A nanobody against the antidote protein VapI

A surface that mixes aliphatic side chains with carboxylates and histidines poses a chemical problem: a partner must cover the nonpolar groups without stripping water from polar ones that it cannot pair. Such a site, formed by helices and adjoining loops, was the object here. It belongs to VapI, a plasmid maintenance system antidote protein from Micrococcales.

Target sequence: MPNRNGSTLLDRTVAGEVRAEIARHRDVSVSHIAEALDIRRATLSARLNGHVPFSPSLLSDVAQLLGTSASALTARAEALIANSDRASA

Starting nanobody: QVQLQESGGGLVQPGGSLRLSCAASGSISRINSMGWYRQTPGNQRELVATINRVGKAKYADSLKGRFTISRENAENTVYLQMNSLKPEDTAIYYCKYTVLILGEGRVDYWGQGTQVTVSS

The predicted pose of the binder on its target:
Amino acid sequence: MPNRNGSTLLDRTVAGEVRAEIARHRDVSVSHIAEALDIRRATLSARLNGHVPFSPSLLSDVAQLLGTSASALTARAEALIANSDRASA
Amino acid sequence: QVQLQESGGGLVQPGGSLRLSCAASGSISRINSMGWYRQTPGNQRELVATINRVGKAKYADSLKGRFTISRENAENTVYLQMNSLKPEDTAIYYCKYTVLILGEGRVDYWGQGTQVTVSS
């Protein structure tokens, strides 16, 4: 990876929301998603752990498999950040 | 239980075209792949094409762009457009539905097959 330090708070929060969405589906695992998208599990795991940002296309593909959208997951991440700022304030 | 209903096979002259369809019904999985295989007498089934849930396709190298797989997710239907057909394409074409099940791995369902015959 050319830039491991490129992940923002938003990028990491999106990764968290994808992980949460995966956890809501008892018929889905990280390995199933990676196989379904024809990518290595390690590639997907690096995005899920927040080490590397999701590209828009990968986020969209994963979201579609989970029955949602990249925009919905991003909106949830933004809302969590906004709530955290208020709680900190 | 998944049931597969194939259609579109038949007799066609060399150079002709056919479009195969396969609809999956029953206990449809969120994470699935659909595809087409073909078989001639005395041989094992060989891959023709697969397409995953997000529309990413793979083809057998030998098809050289003559065949196109596509899918309609709302109807759980996969299509195979076959152009420039040759006598060597004569085979039984099988629809395959593959699901990945947590803790069990890959589970494959197969259609009954549809005959494609390319003959002058």

Residues are numbered sequentially along each chain, with no antibody scheme. All structures were computed, and every verdict on binding is a prediction from a modeled interface, not a measurement. The starting nanobody, which had no reliable docked pose, served as the first running best.

(1) It would seem from the modeling that Leu100→Asp, in the binder's CDR3, lowered affinity for the target. Neither version docked convincingly, so no contacts could explain the difference. The leucine was kept.

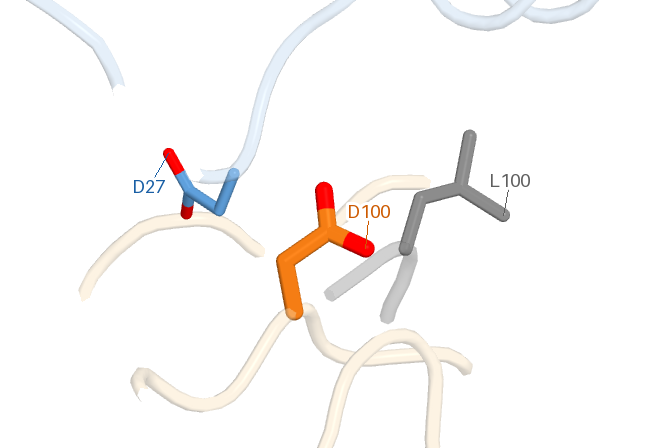
Leu100→Asp near target Asp27, with the old binder overlaid on the new pose, the old side chain gray, the new one orange and the target blue. Here and below, any dashes link polar atoms that lie close in one sampled model; some don't hold up in repeat predictions, and the text doesn't count them.

(2) Ile31→Leu in CDR1, compared with the running best, produced tighter predicted binding. A credible pose emerged, with Leu31 against the target's Val28 and Leu65. Leucine branches one carbon farther from the backbone than isoleucine, which may have let it fit these nonpolar partners. This mutant became the running best.

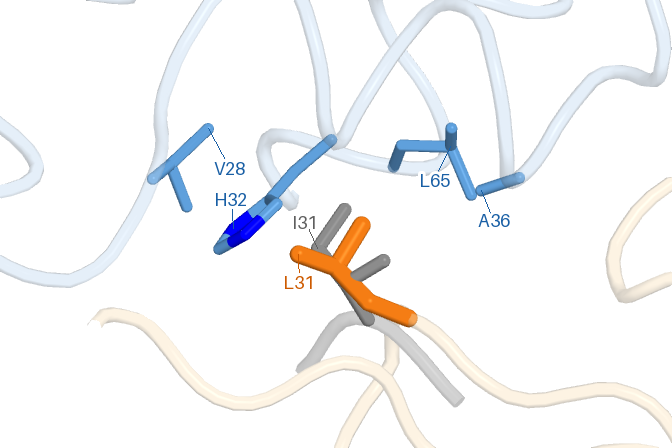
Ile31→Leu with target Val28, His32, Ala36 and Leu65.

(3) The Thr98→Ser mutant, altered in CDR3, was predicted to be a stronger binder than the running best. Neither residue touched the target consistently, so the contacts left the gain unexplained. The serine was carried forward.

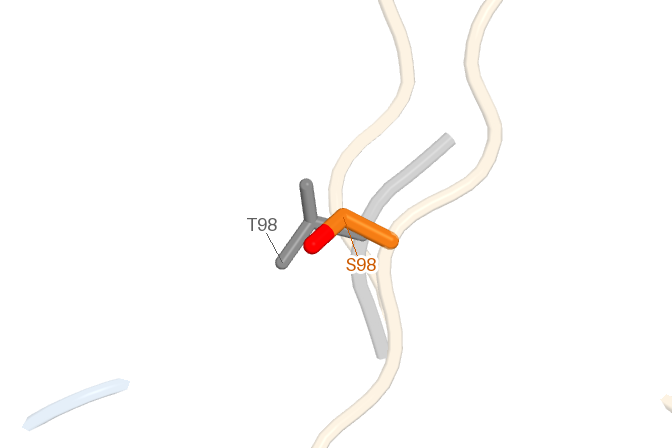
Thr98→Ser, with no target residue near enough to be drawn.

(4) Carrying Arg30→Val in CDR1, the binder was expected to bind far worse than the running best. Arg30 had lain against the target's Leu65 and Gly67, and with valine no dependable pose remained. Arginine offers a long hydrocarbon stem as well as a charge, and valine could plausibly replace neither. Arg30 stayed.

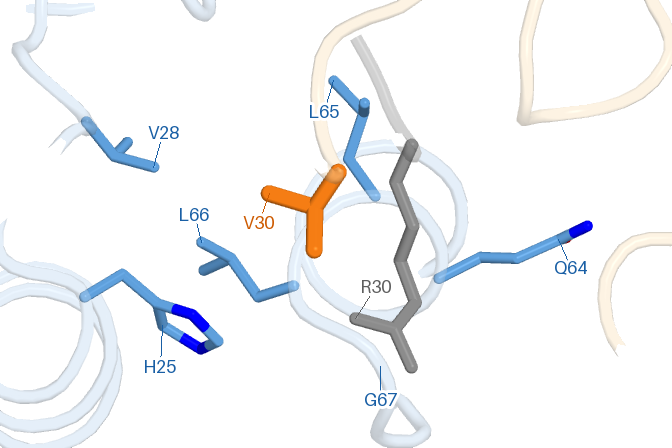
Arg30→Val with target Gln64, Leu65, Leu66 and Gly67.

(5) In silico, the affinity of the CDR3 mutant Leu100→Ala, Leu102→Val improved over the running best. Leu100 had covered the target's His32, Glu35 and Ala36, whereas alanine reached only His32. Val102 kept its predecessor's contact with target His32 and added Asp27. That addition may have offset the loss, but the two mutations were not separated. Both were adopted.

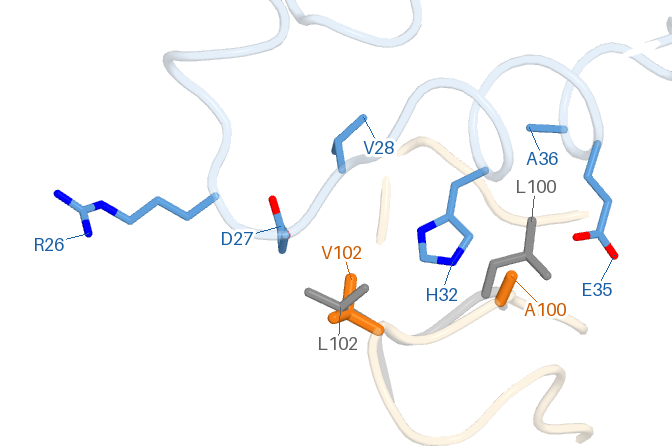
Leu100→Ala and Leu102→Val with target Asp27, His32, Glu35 and Ala36.

(6) Arg53→Met in CDR2 appeared to leave predicted affinity far lower. Both side chains touched the target's Leu65, and binder Leu31 even gained a contact with that residue. The contacts therefore did not account for the decline, although evidently a nonpolar chain beside Leu65 was not enough. The mutation was dropped.

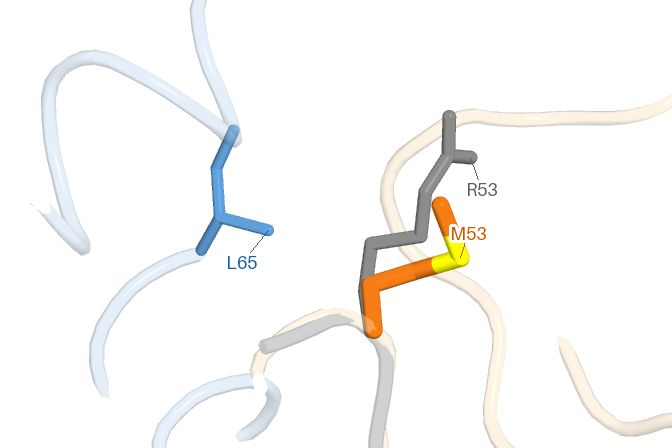
Arg53→Met beside target Leu65.

(7) Ile28→Asp, Arg53→Tyr and Ala100→Leu, one in each CDR, together produced tighter computed binding than the running best. Binder position 28 had no lasting contact before or after. Tyr53 took arginine's place against the target's Leu65, and the restored Leu100 again spanned target His32, Glu35 and Ala36. Elsewhere, binder Val54 gained the target's Gln64 and Leu65, while Leu31 exchanged target Ala36 for Leu65. Fuller coverage of the helices probably helped, though this mutant alone could not apportion credit. All three mutations were carried forward.

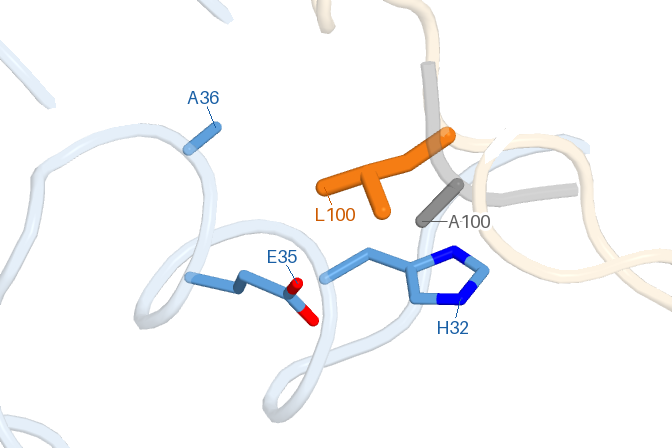
Ala100→Leu with target His32, Glu35 and Ala36.

(8) The Leu100→Glu, Val102→Ile mutant was built from the running best and was modeled as the weaker binder. Glu100 lost the target's Ala36 and brought a negative charge close to target Glu35, whose salt bridge with binder Arg106 disappeared. Ile102 added target Val28 to the existing contacts, and Leu31 regained target Ala36. Repulsion between the carboxylates likely outweighed this extra packing, and neither mutation was kept.

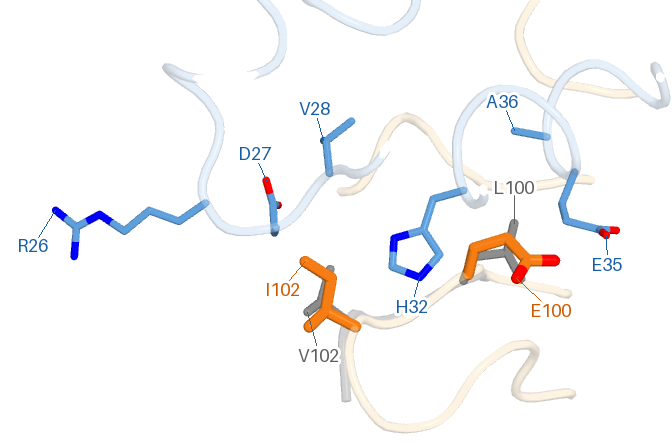
Leu100→Glu and Val102→Ile with target Asp27, Val28, His32, Glu35 and Ala36.

(9) Carrying the reversion Tyr53→Arg, the binder was predicted to bind worse than the running best. Arginine still met the target's Leu65, but neighboring binder Val54 no longer did. This single change isolated a contribution from tyrosine, whose broad, rigid ring may have seated CDR2 better than the flexible chains of arginine or methionine. Tyr53 remained.

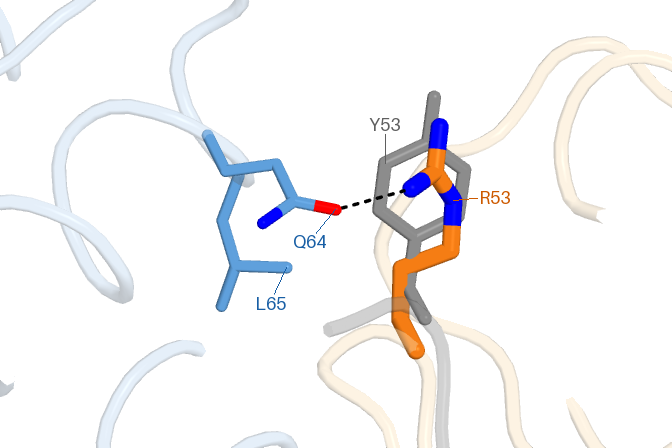
Tyr53→Arg with target Gln64 and Leu65.

(10) With Arg30→Leu, Tyr53→Ile and Leu100→Asn, computed affinity declined steeply relative to the running best. The mutant could not be placed reliably on the target. It had replaced two residues that bordered the target's Leu65 and one that covered target His32, Glu35 and Ala36, so no single mutation could be blamed. All were discarded.

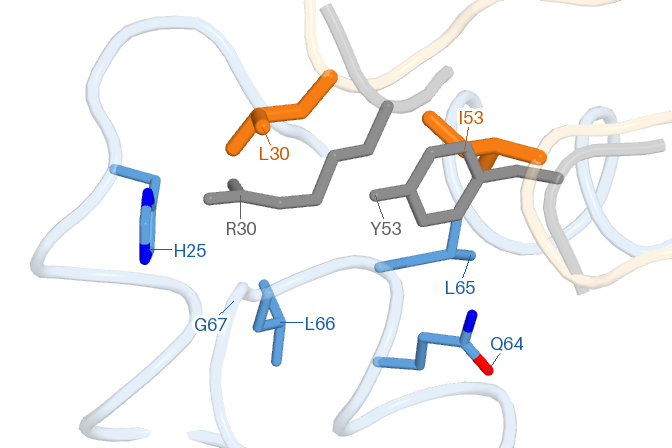
Arg30→Leu and Tyr53→Ile with target Gln64, Leu65 and Gly67.

(11) It would seem that Tyr53→Ala and Val54→Ala together left predicted affinity much lower. Ala53 only grazed the target's Ala36 and Leu65. Val54 had fitted among target Leu37, Asp61, Gln64 and Leu65, of which Ala54 retained only Asp61. Binder Asn52 traded its hydrogen bond to the target's Ala36 backbone for one to Asp38, and binder Lys58 lost its salt bridge to that aspartate. Two methyl groups were presumably too small to hold CDR2 in place, and the running best stood.

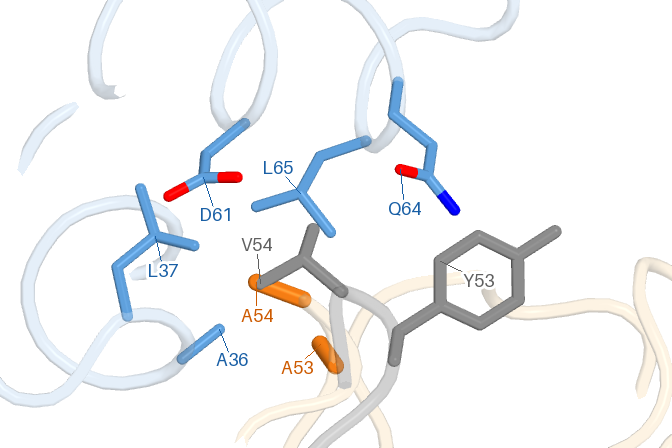
Tyr53→Ala and Val54→Ala with target Ala36, Leu37, Asp61, Gln64 and Leu65.

(12) Leu31→Pro with Tyr53→Glu, compared with the running best, gave far looser predicted binding. No trustworthy pose was found. Proline could have distorted CDR1 and withdrawn its packing on the target's Val28 and Leu65, while glutamate would have been a poor partner for that leucine. Either might have sufficed, and neither was retained.

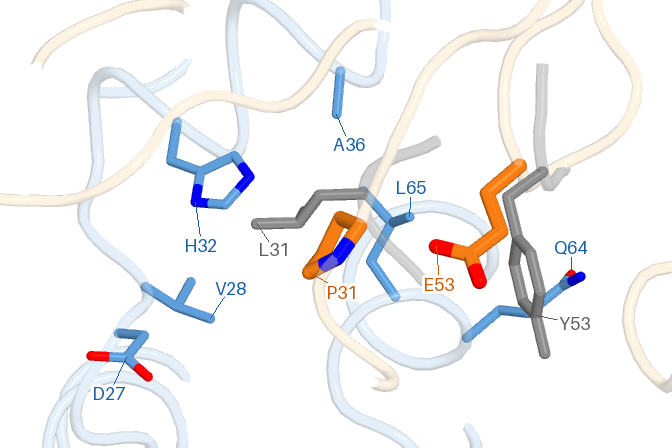
Leu31→Pro and Tyr53→Glu with target Val28, His32, Ala36 and Leu65.

(13) The Leu31→Val mutant was predicted to be a much weaker binder than the running best. It docked differently: Val31 left the target's Val28, lay against Ala36, Leu37, Asp61 and Leu65, and made a backbone hydrogen bond to target Gln64. These contacts belonged to another arrangement and were not additions to the old one. With the earlier isoleucine, the result suggested that branching next to the backbone suited this position poorly. Leu31 was kept.

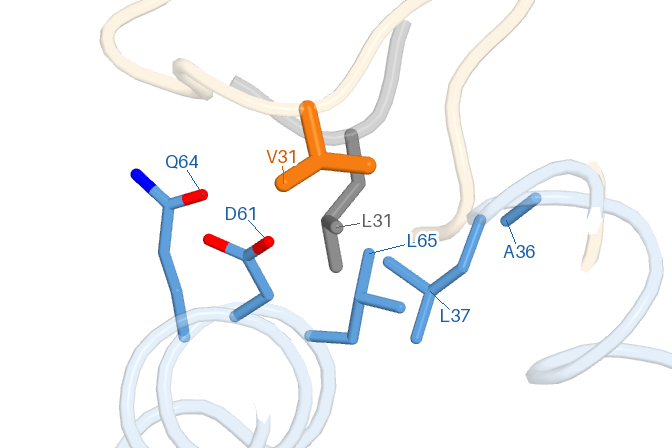
Leu31→Val, with the old binder overlaid on the new pose, among target Ala36, Leu37, Asp61, Gln64 and Leu65.

(14) Carrying Arg30→Trp, Val54→Thr and Leu100→Val, the binder was expected to bind far worse than the running best. Its pose became uncertain. Tryptophan replaced a flexible chain beside the target's Leu65 and Gly67, threonine put a hydroxyl where valine had met target Leu37, and position 100 was shortened. The effects could not be separated, although the loss of Arg30 had already been costly alone. None was carried forward.

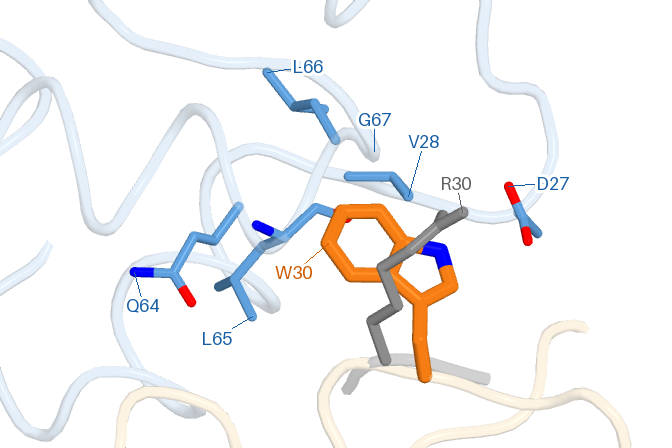
Arg30→Trp, with the mutant overlaid on the earlier pose, near target Gln64, Leu65, Leu66 and Gly67.

(15) In silico, the affinity of the Leu31→Met, Leu100→Pro, Ile101→Thr mutant declined relative to the running best. Met31 kept the target's Val28 and Leu65 and added Ile33. Thr101 made a backbone hydrogen bond to target His32, which isoleucine had only brushed. However, Pro100 gave up the target's Glu35 and Ala36, and binder Val102 lost His32. Thinner CDR3 packing may have canceled the gains, and the set was dropped.

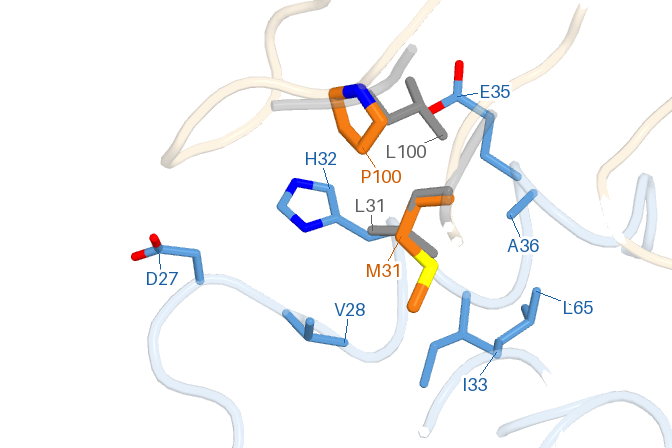
Leu31→Met and Leu100→Pro with target Val28, His32, Ile33, Glu35, Ala36 and Leu65.

(16) Leu31→Phe, Val102→Asn and Arg106→Trp appeared to leave predicted affinity higher. Phe31 kept the target's Val28 and Leu65 and extended to His32, Ile33 and Ala36. Asn102 preserved valine's packing on target Asp27 and His32 while hydrogen-bonding to the Asp27 backbone and to Ser29. In CDR3, Trp106 replaced the salt bridge to target Glu35 with a hydrogen bond. Binder Arg30 gained a hydrogen bond to the target's Leu65 backbone, and the Leu100 backbone gained one to target His32, although Val54 lost target Leu65. Broader nonpolar packing ringed by polar pairs was a plausible cause, but no mutation was tested alone. This mutant became the running best.

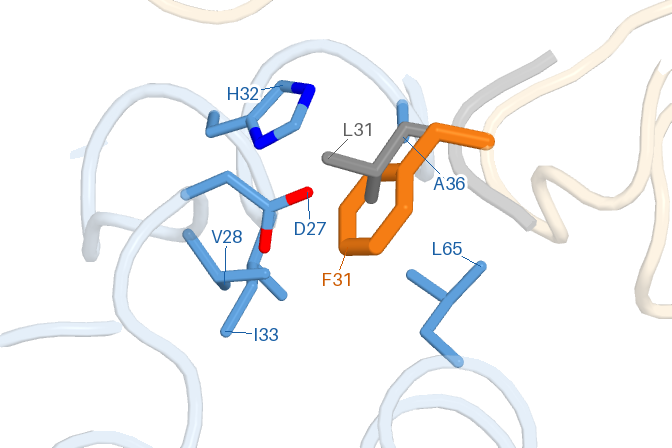
Leu31→Phe with target Val28, His32, Ile33, Ala36 and Leu65.

(17) Phe31→Pro, compared with the running best, produced far looser computed binding. The ring that had bridged the target's Val28, His32, Ile33, Ala36 and Leu65 was gone, and no convincing pose survived. Proline probably lacked the reach to cover that patch and may also have bent CDR1. Phe31 was retained.

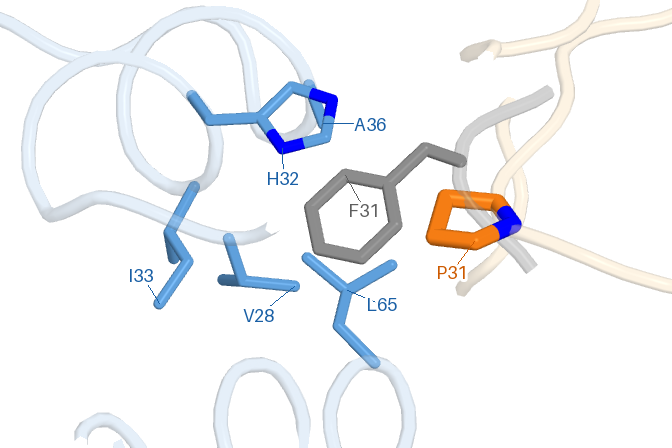
Phe31→Pro, with the mutant overlaid on the earlier pose, among target Val28, His32, Ile33, Ala36 and Leu65.

The best design overall was mutant 16, which had a confidently modeled interface and was predicted to bind far better than the start. It differed from the start by Ile28→Asp, Ile31→Leu→Phe, Arg53→Tyr, Thr98→Ser, Leu102→Val→Asn and Arg106→Trp.

Final nanobody: QVQLQESGGGLVQPGGSLRLSCAASGSDSRFNSMGWYRQTPGNQRELVATINYVGKAKYADSLKGRFTISRENAENTVYLQMNSLKPEDTAIYYCKYSVLINGEGWVDYWGQGTQVTVSS

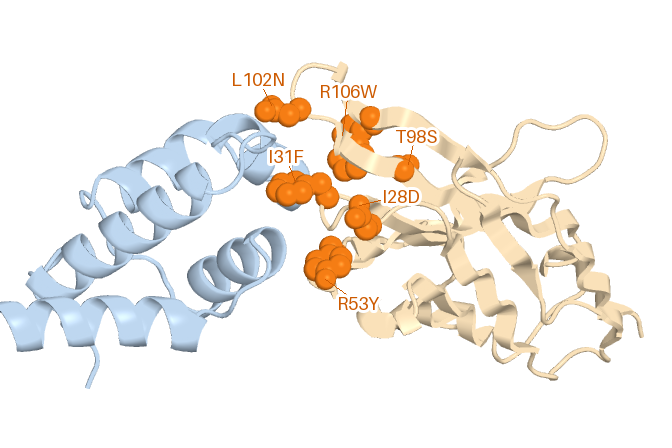
The final complex, with the target pale blue, the binder pale orange and side chains that differ from the start as orange spheres.

The predictions favored a binder that covered the target's nonpolar patch around Val28, Ile33, Ala36 and Leu65. Binder position 31 did this best with a sizable hydrophobic side chain unbranched at its first carbon, namely leucine or, in the best combination, phenylalanine. Arg30 and the ring of Tyr53 flanked target Leu65, Val54 supplied a compact nonpolar group beside target Leu37, and Leu100 lay across target His32, Glu35 and Ala36. At the rim, the favored design paired polar groups: Lys58 with target Asp38, Asn102 with target Asp27 and Ser29, and Trp106 with target Glu35.

The predictions disfavored replacing Arg30, placing proline, valine or isoleucine at binder position 31, using methionine at 53, or trimming 53 and 54 together to alanine. Both mutants with an acid at position 100, next to the target's Glu35 in the favored pose, were also predicted to bind more weakly.